Interface mutations in a minibinder against a YaeF/Yiix amidase

A tyrosine projects from a helix of the target and meets two of the starting binder's three helices. The site around it combines aromatic, aliphatic and basic side chains on that helix with a proline-containing loop. The target is a permuted papain-like amidase of the YaeF/Yiix C92 family from Alcaligenaceae, and the minibinder has 68 residues.

Target sequence: MALSKPPVAAQIAEKLAPGDLIFRSGTAYESYVIKRLSGSAFSHIGLVVQGAPEVEIIHATTDDDPARLNQVIRSPLAEFVSPELATHWAVYRLSSLASHERAALVEAVEHSLGLPFSLRASETDGARYCTTIIRDGLPSALQQQLKPRFTSYPGFRGELLFPEAFFALPALELIHTSD

Starting binder sequence: SYDRPRRKLRRIIADFKREVRRYSSEADVLDAADDFLDRLVAVTEEMDAEWGASDENFRVLIEELAFL

Modelled complex:
């Protein structure tokens, strides 16, 4: 039997490394609200935490997986970028991070696994959503360069950190784009 | 009571979810997102007019948005 053409995720897996940022424009209704509020092409971000041959992404999500709602989950790359969840996506690398900084970022994001999704801080935890779990693992100098945006729209009132904010970081290298 | 605002919010959200599935272009869906946000503002203004602006009005809105 001749092998079929591999899925796009398998074709690009060797390009990706732990610490890479993966952005997605989602298919769910909240994706369009996020894009409208931020003016960005992307509505969601995750961190590559495992490289080839089985690339895996950790990200805070509401409903990517019906068995794991409203929490930080670990997803295979193929699921993260599936047409059911993504209209387009791209992978970027922070080329200025030292290897120990990349390792610390991955470790911090891994420690958030299973924790609840929330756009609001609680008495014990800061807000935990797709951007914050990555921001919190970056060196403090880079954290300070990520600019939240204030929104006055009901339900979103306050300072929110959108995926678009990451494009202000220095030395952000494009690795792959689905387009 | 907050029954009327909650009912309006549920309808607004359901209509927008239907529009996301219906439109074939992203530009049309983003225009619908503008309308969705405007309708959320209108419900908030109704609650503020009825009970005065408060954390409770805000909590009602957040509870209905589902992904919050």
């Amino acid at each position: 039997m001749a092998l079929s053409k591999p899925p796009v995720a398998a074709q690009i897996a060797e390009k990706l490394a732990p610490g890479d940022l993966i952005f997605r424009s989602g298919t769910a209704y909240e994706s369009y609200v996020i894009k409208r509020l931020s003016g960005s092409a992307f509505s969601h971000i995750g961190l590559v935490v495992q490289g080839a041959p089985e690339v895996e992404i950790i990200h805070a999500t509401t409903d990517d997986d019906p068995a794991r709602l409203n929490q930080v989950i670990r997803s295979p790359l193929a699921e993260f970028v599936s047409p059911e969840l993504a209209t387009h996506w791209a992978v970027y690398r922070l080329s200025s991070l030292a290897s120990h900084e990349r390792a610390a970022l991955v470790e911090a994001v891994e420690h958030s696994l299973g924790l609840p999704f929330s756009l609001r801080a609680s008495e014990t935890d800061g807000a935990r959503y797709c951007t914050t779990i990555i921001r919190d693992g970056l060196p403090s100098a880079l954290q300070q360069q990520l600019k939240p945006r204030f929104t006055s729209y009901p339900g979103f009132r306050g300072e929110l950190l959108f995926p678009e904010a990451f494009f202000a970081l220095p030395a952000l290298e494009l690795i792959h784009t689905s387009d | 009571s907050y029954d009327r605002p909650r009912r309006k919010l549920r309808r607004i959200i359901a209509d927008f979810k239907r529009e996301v599935r219906r439109y074939s272009s992203e530009a049309d869906v983003l225009d619908a997102a503008d309308d969705f946000l405007d309708r959320l503002v209108a419900v908030t203004e109704e609650m503020d007019a009825e009970w005065g602006a408060s954390d409770e009005n805000f909590r009602v809105l957040i509870e209905e948005l589902a992904f919050l």

All structures and outcomes here are computed rather than measured, so real binding may differ. Each mutant is made from and compared with the baseline, the best design up to that point.

(1) F67Y is predicted to impair binding to the target. In the baseline, binder F67 on helix 3 rests against target E30, L119 and F156, whereas the mutant cannot be placed reliably. Tyrosine adds only a hydroxyl, which may be hard to accommodate in this largely nonpolar setting.

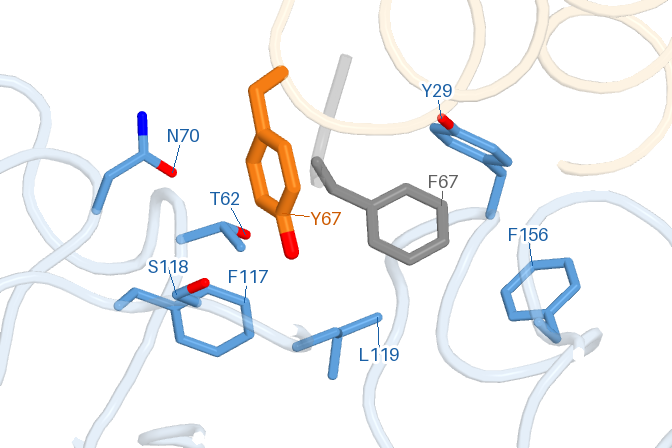
F67Y overlaid on the earlier pose near target Y29, L119 and F156, with the old side chain gray, the new one orange and target residues blue. Each close-up shows one of several predicted models, with close polar atoms joined by dashes; the text goes by what most predictions agree on, which may be fewer bonds.

(2) L30A/L40Y appears to weaken modelled binding. On binder helix 2, L30 originally contacts target Y32, while L40 only grazes target P154 and F156. The mutant has no dependable bound arrangement. Alanine may remove useful packing or tyrosine may crowd the loop, but their effects cannot be separated.

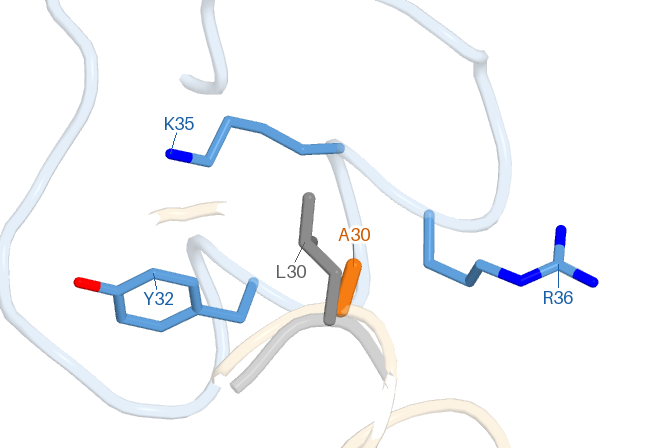
L30A overlaid on the earlier pose beside target Y32, K35 and R36.

(3) Against the baseline, F58E ranks far higher for predicted binding and is carried forward. The helix 3 phenylalanine lies against target R120 and R157; glutamate instead hydrogen-bonds to the backbone of target G155, and binder L65 gains contact with target F156. A carboxylate plausibly suits this arginine-flanked surface better than a nonpolar ring.

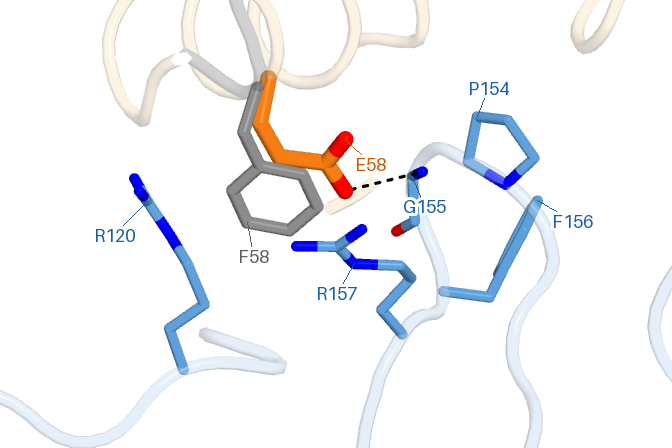
F58E among target R120, G155 and R157.

(4) For L37A, the prediction is a probable impairment. Binder L37 on helix 2 reaches target Y153 and F156, but alanine retains only Y153. Other contacts rearrange: binder A33 gains a backbone hydrogen bond to target Y153, while binder E58 loses its bond to target G155. Leucine's bulk may help seat the binder on the loop.

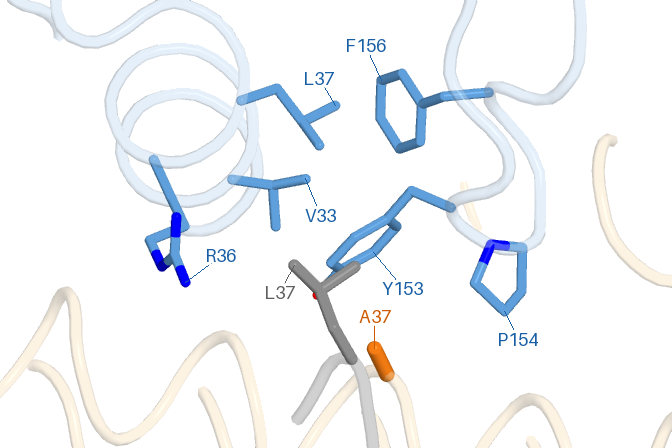
Binder L37A facing target L37, Y153 and F156.

(5) V29K appears to improve computed binding greatly and joins F58E in the baseline. Both side chains at this helix 2 position contact target Y32. Binder E26 now also packs against and hydrogen-bonds to that tyrosine, although binder I13 and L65 lose contacts with target Y29. Lysine's long, flexible chain may permit a better fit around Y32.

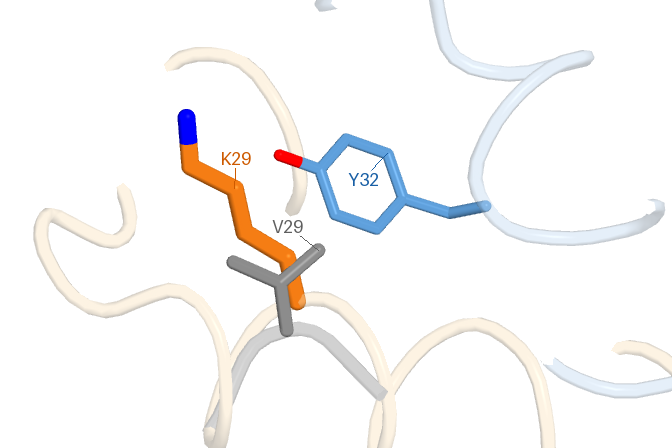
V29K beside target Y32.

(6) Compared with the baseline, V20I/K29E ranks far lower for predicted binding. Binder I20 on helix 1 still touches target Y29 and Y32, and binder E29 still touches Y32. However, binder E26 loses its interactions with Y32 and its salt bridge to target K35. A second carboxylate may unsettle E26, though the larger isoleucine could also contribute.

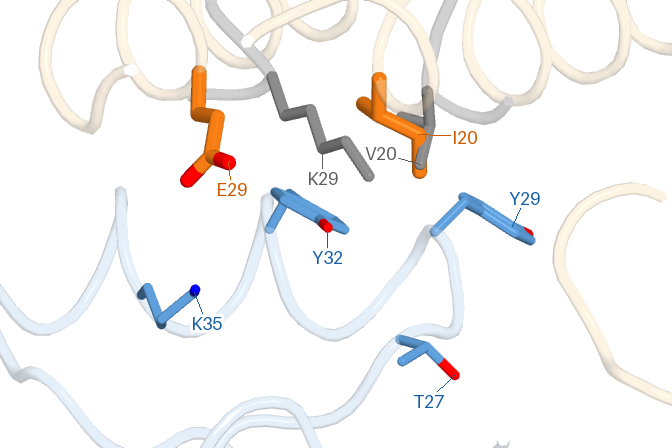
V20I/K29E with target Y29, Y32 and K35.

(7) E26M/F36V brings a large predicted impairment. The baseline uses E26 to engage target Y32 and K35, and F36, also on helix 2, to cover target V33. No reliable complex emerges for the mutant. Methionine lacks the carboxylate and valine lacks the ring's reach, so either mutation could be responsible.

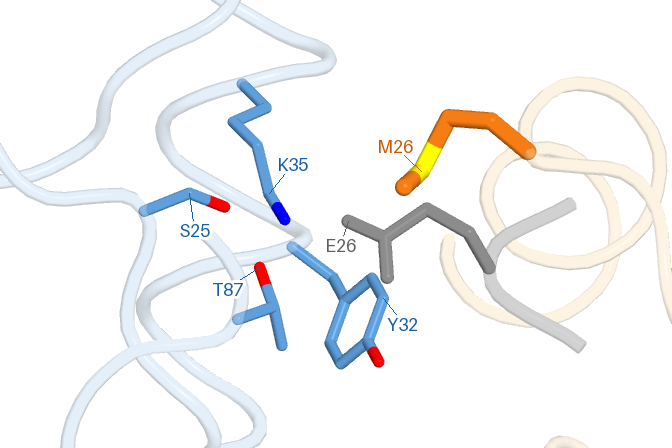
E26M near target Y32, K35 and T87.

(8) K17I appears to leave modelled binding unchanged and is not retained. On helix 1, isoleucine lies against target Y29 just as lysine does. This contact probably depends on the side chain's hydrocarbon portion more than its charge.

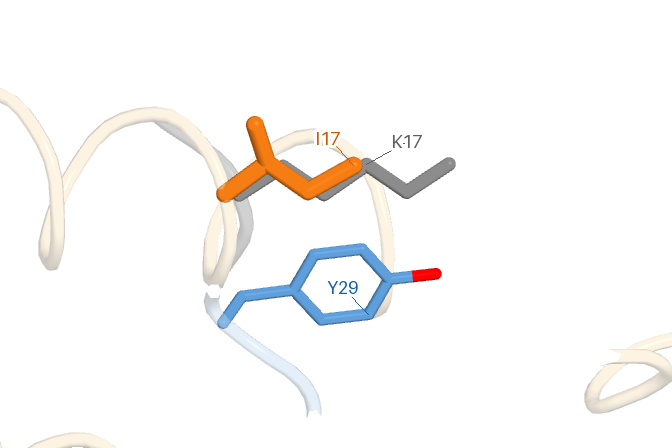
K17I beside target Y29.

(9) Benchmarked against the baseline, K17Y/L61Y ranks lower for computed binding. Binder Y17 keeps contact with target Y29, and Y61 on helix 3 with target P154. Binder R21 gains packing and a hydrogen bond with Y29, but binder E58 loses its bond to target G155 and binder L65 leaves target F156. The location of these losses suggests crowding by Y61, although that mutation is not tested alone.

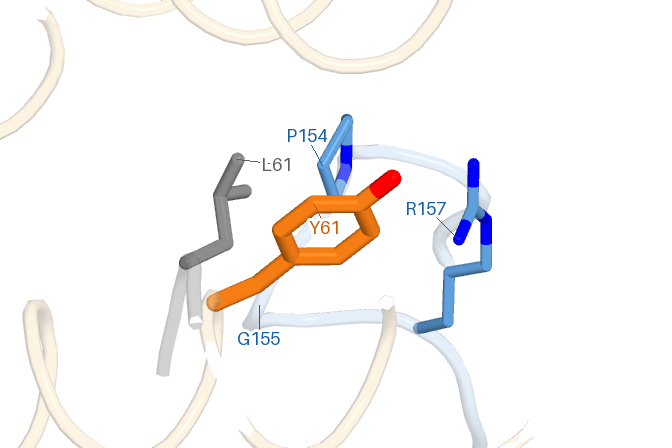
L61Y near target P154, G155 and R157.

(10) L61V/I62R is a probable wash in the prediction, and the baseline stands. On helix 3, valine retains target P154 and adds G155. Binder R62 touches target R120, as isoleucine does, but brings like charges together. A packing gain might offset repulsion, or both changes might matter little.

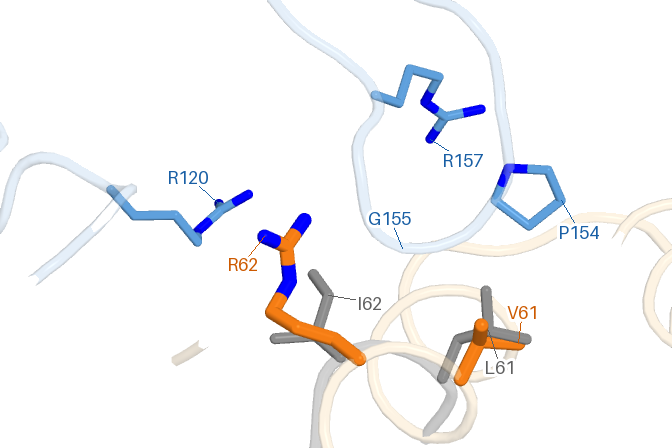
L61V/I62R with target R120, P154 and G155.

(11) T44Y appears to have no effect on expected binding and is set aside. Threonine and tyrosine at this helix 2 position both meet target P154, and the larger ring finds no new partner.

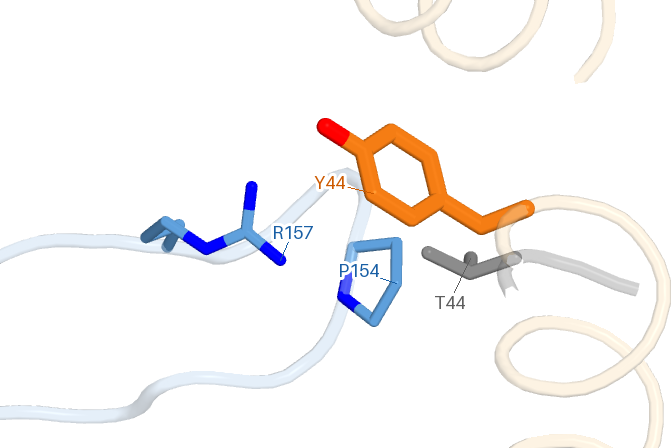
T44Y near target P154 and R157.

(12) Relative to the baseline, E26Y ranks about equally for predicted binding, so glutamate stays. Tyrosine gives up the hydrogen bond to target Y32 and the salt bridge to target K35, but lies against both residues. Aromatic packing may compensate, which suggests that the salt bridge is replaceable.

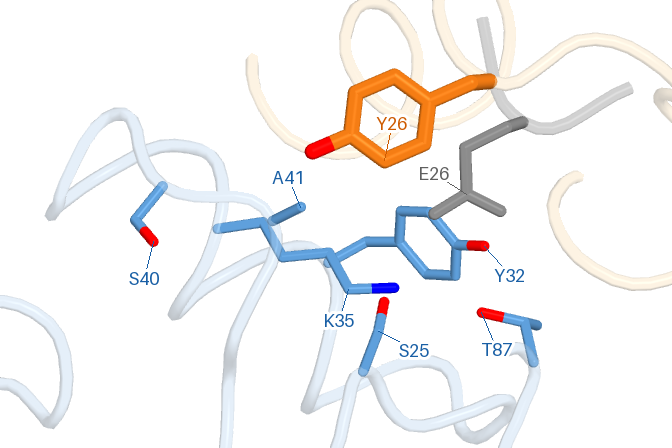
E26Y among target Y32, K35 and T87.

(13) For F36D/L37Q, a large impairment is expected. These helix 2 positions normally cover target V33, R36, L37, Y153 and F156, and the mutant finds no convincing placement. Burying a carboxylate and an amide against this mostly hydrophobic patch probably carries a high desolvation cost, although each mutation's share is unknown.

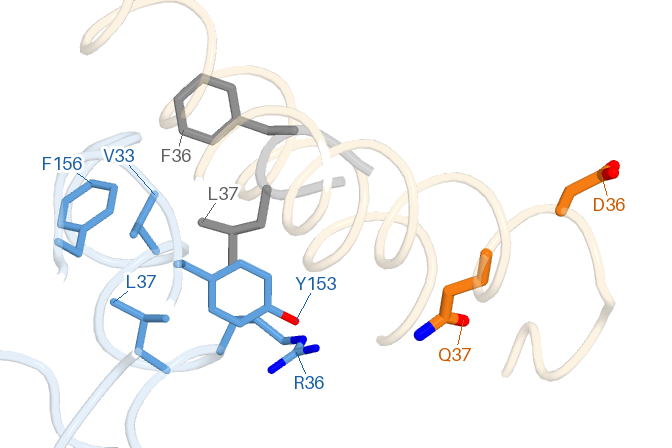
Binder F36D/L37Q overlaid on the earlier pose near target V33, L37, Y153 and F156.

(14) Y23H/L61V appears to improve predicted binding, and both mutations enter the baseline. Binder position 23 lies in a loop and makes no persistent target contact as either residue, while valine preserves leucine's contact with target P154. Binder R21 gains packing and a hydrogen bond with target Y29, and binder L40 reaches P154, though binder L37 loses target F156. The direct contacts do not explain the gain, and neither mutation is tested alone.

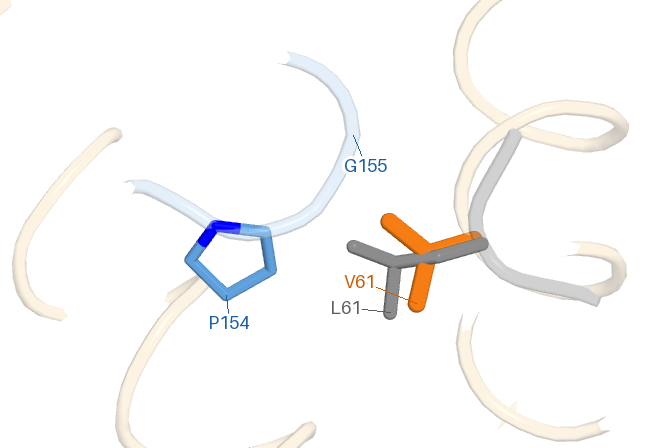
L61V beside target P154 and G155.

(15) Set against the baseline, T44F ranks about equally for modelled binding and is not kept. Phenylalanine maintains the contact with target P154, while binder V41 loses its own. As with tyrosine, a ring here seems to offer no advantage over threonine.

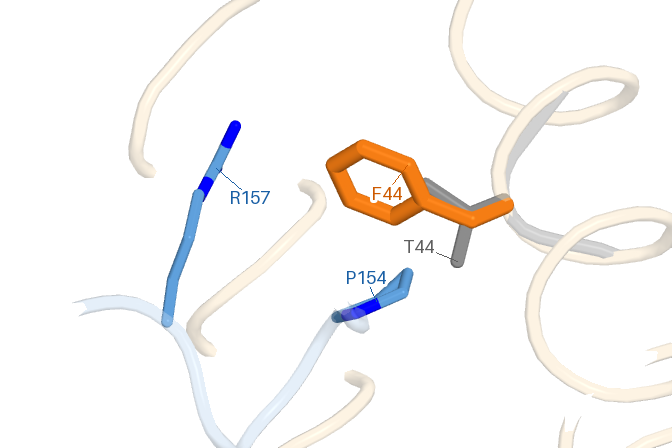
T44F near target P154 and R157.

(16) R21W/L30W gives a large computed impairment. On helix 1, W21 forfeits arginine's hydrogen bond and packing with target Y29. Binder W30 keeps target Y32 and K35 and adds R36, but the salt bridge from binder E26 to K35 disappears. So does packing between binder D34 and target R36, and between the two chains' L37 residues. Both the missing arginine and crowding along helix 2 may contribute.

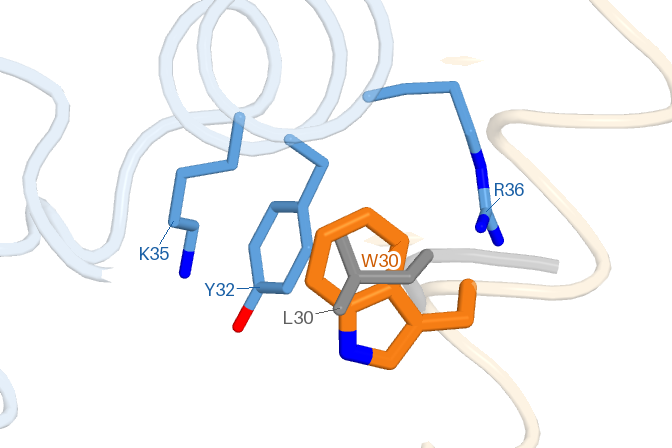
L30W beside target Y32, K35 and R36.

The best design overall is mutant 14, which carries Y23H/V29K/F58E/L61V. It ranks far above the start for predicted binding, and its interface is modelled with confidence.

Final binder sequence: SYDRPRRKLRRIIADFKREVRRHSSEADKLDAADDFLDRLVAVTEEMDAEWGASDENERVVIEELAFL

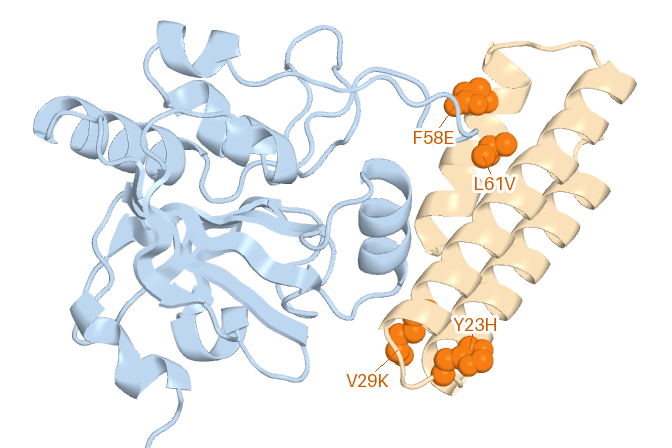
The final complex, with the target pale blue, the binder pale orange and side chains that differ from the start as orange spheres.

The predictions favor a hydrophobic center bordered by polar contacts. Binder F16, F36 and L37 supply bulky nonpolar side chains to the patch around target V33, L37 and Y153. Target Y29 is met by binder F16, K17, V20 and the hydrogen-bonding R21. Around target Y32 and K35, the favored binder has leucine at 30, lysine rather than valine at 29, and glutamate or tyrosine at 26, with D34 nearby pairing with target R36. At the target loop, glutamate is strongly preferred to phenylalanine at binder position 58, where in the final model it bonds to the G155 backbone and forms a salt bridge with R157. Aliphatic residues at binder positions 61 and 65 cover the same loop.

Isoleucine at binder position 17 and aromatic rings at 44 are tolerated without predicted benefit. The models disfavor shortening binder L37 to alanine or adding a hydroxyl to F67. With less certainty, because the mutations come in pairs, they also disfavor small or polar residues at 36, glutamine at 37, an acid at 29, alanine at 30, and large aromatics at 21, 30, 40 and 61.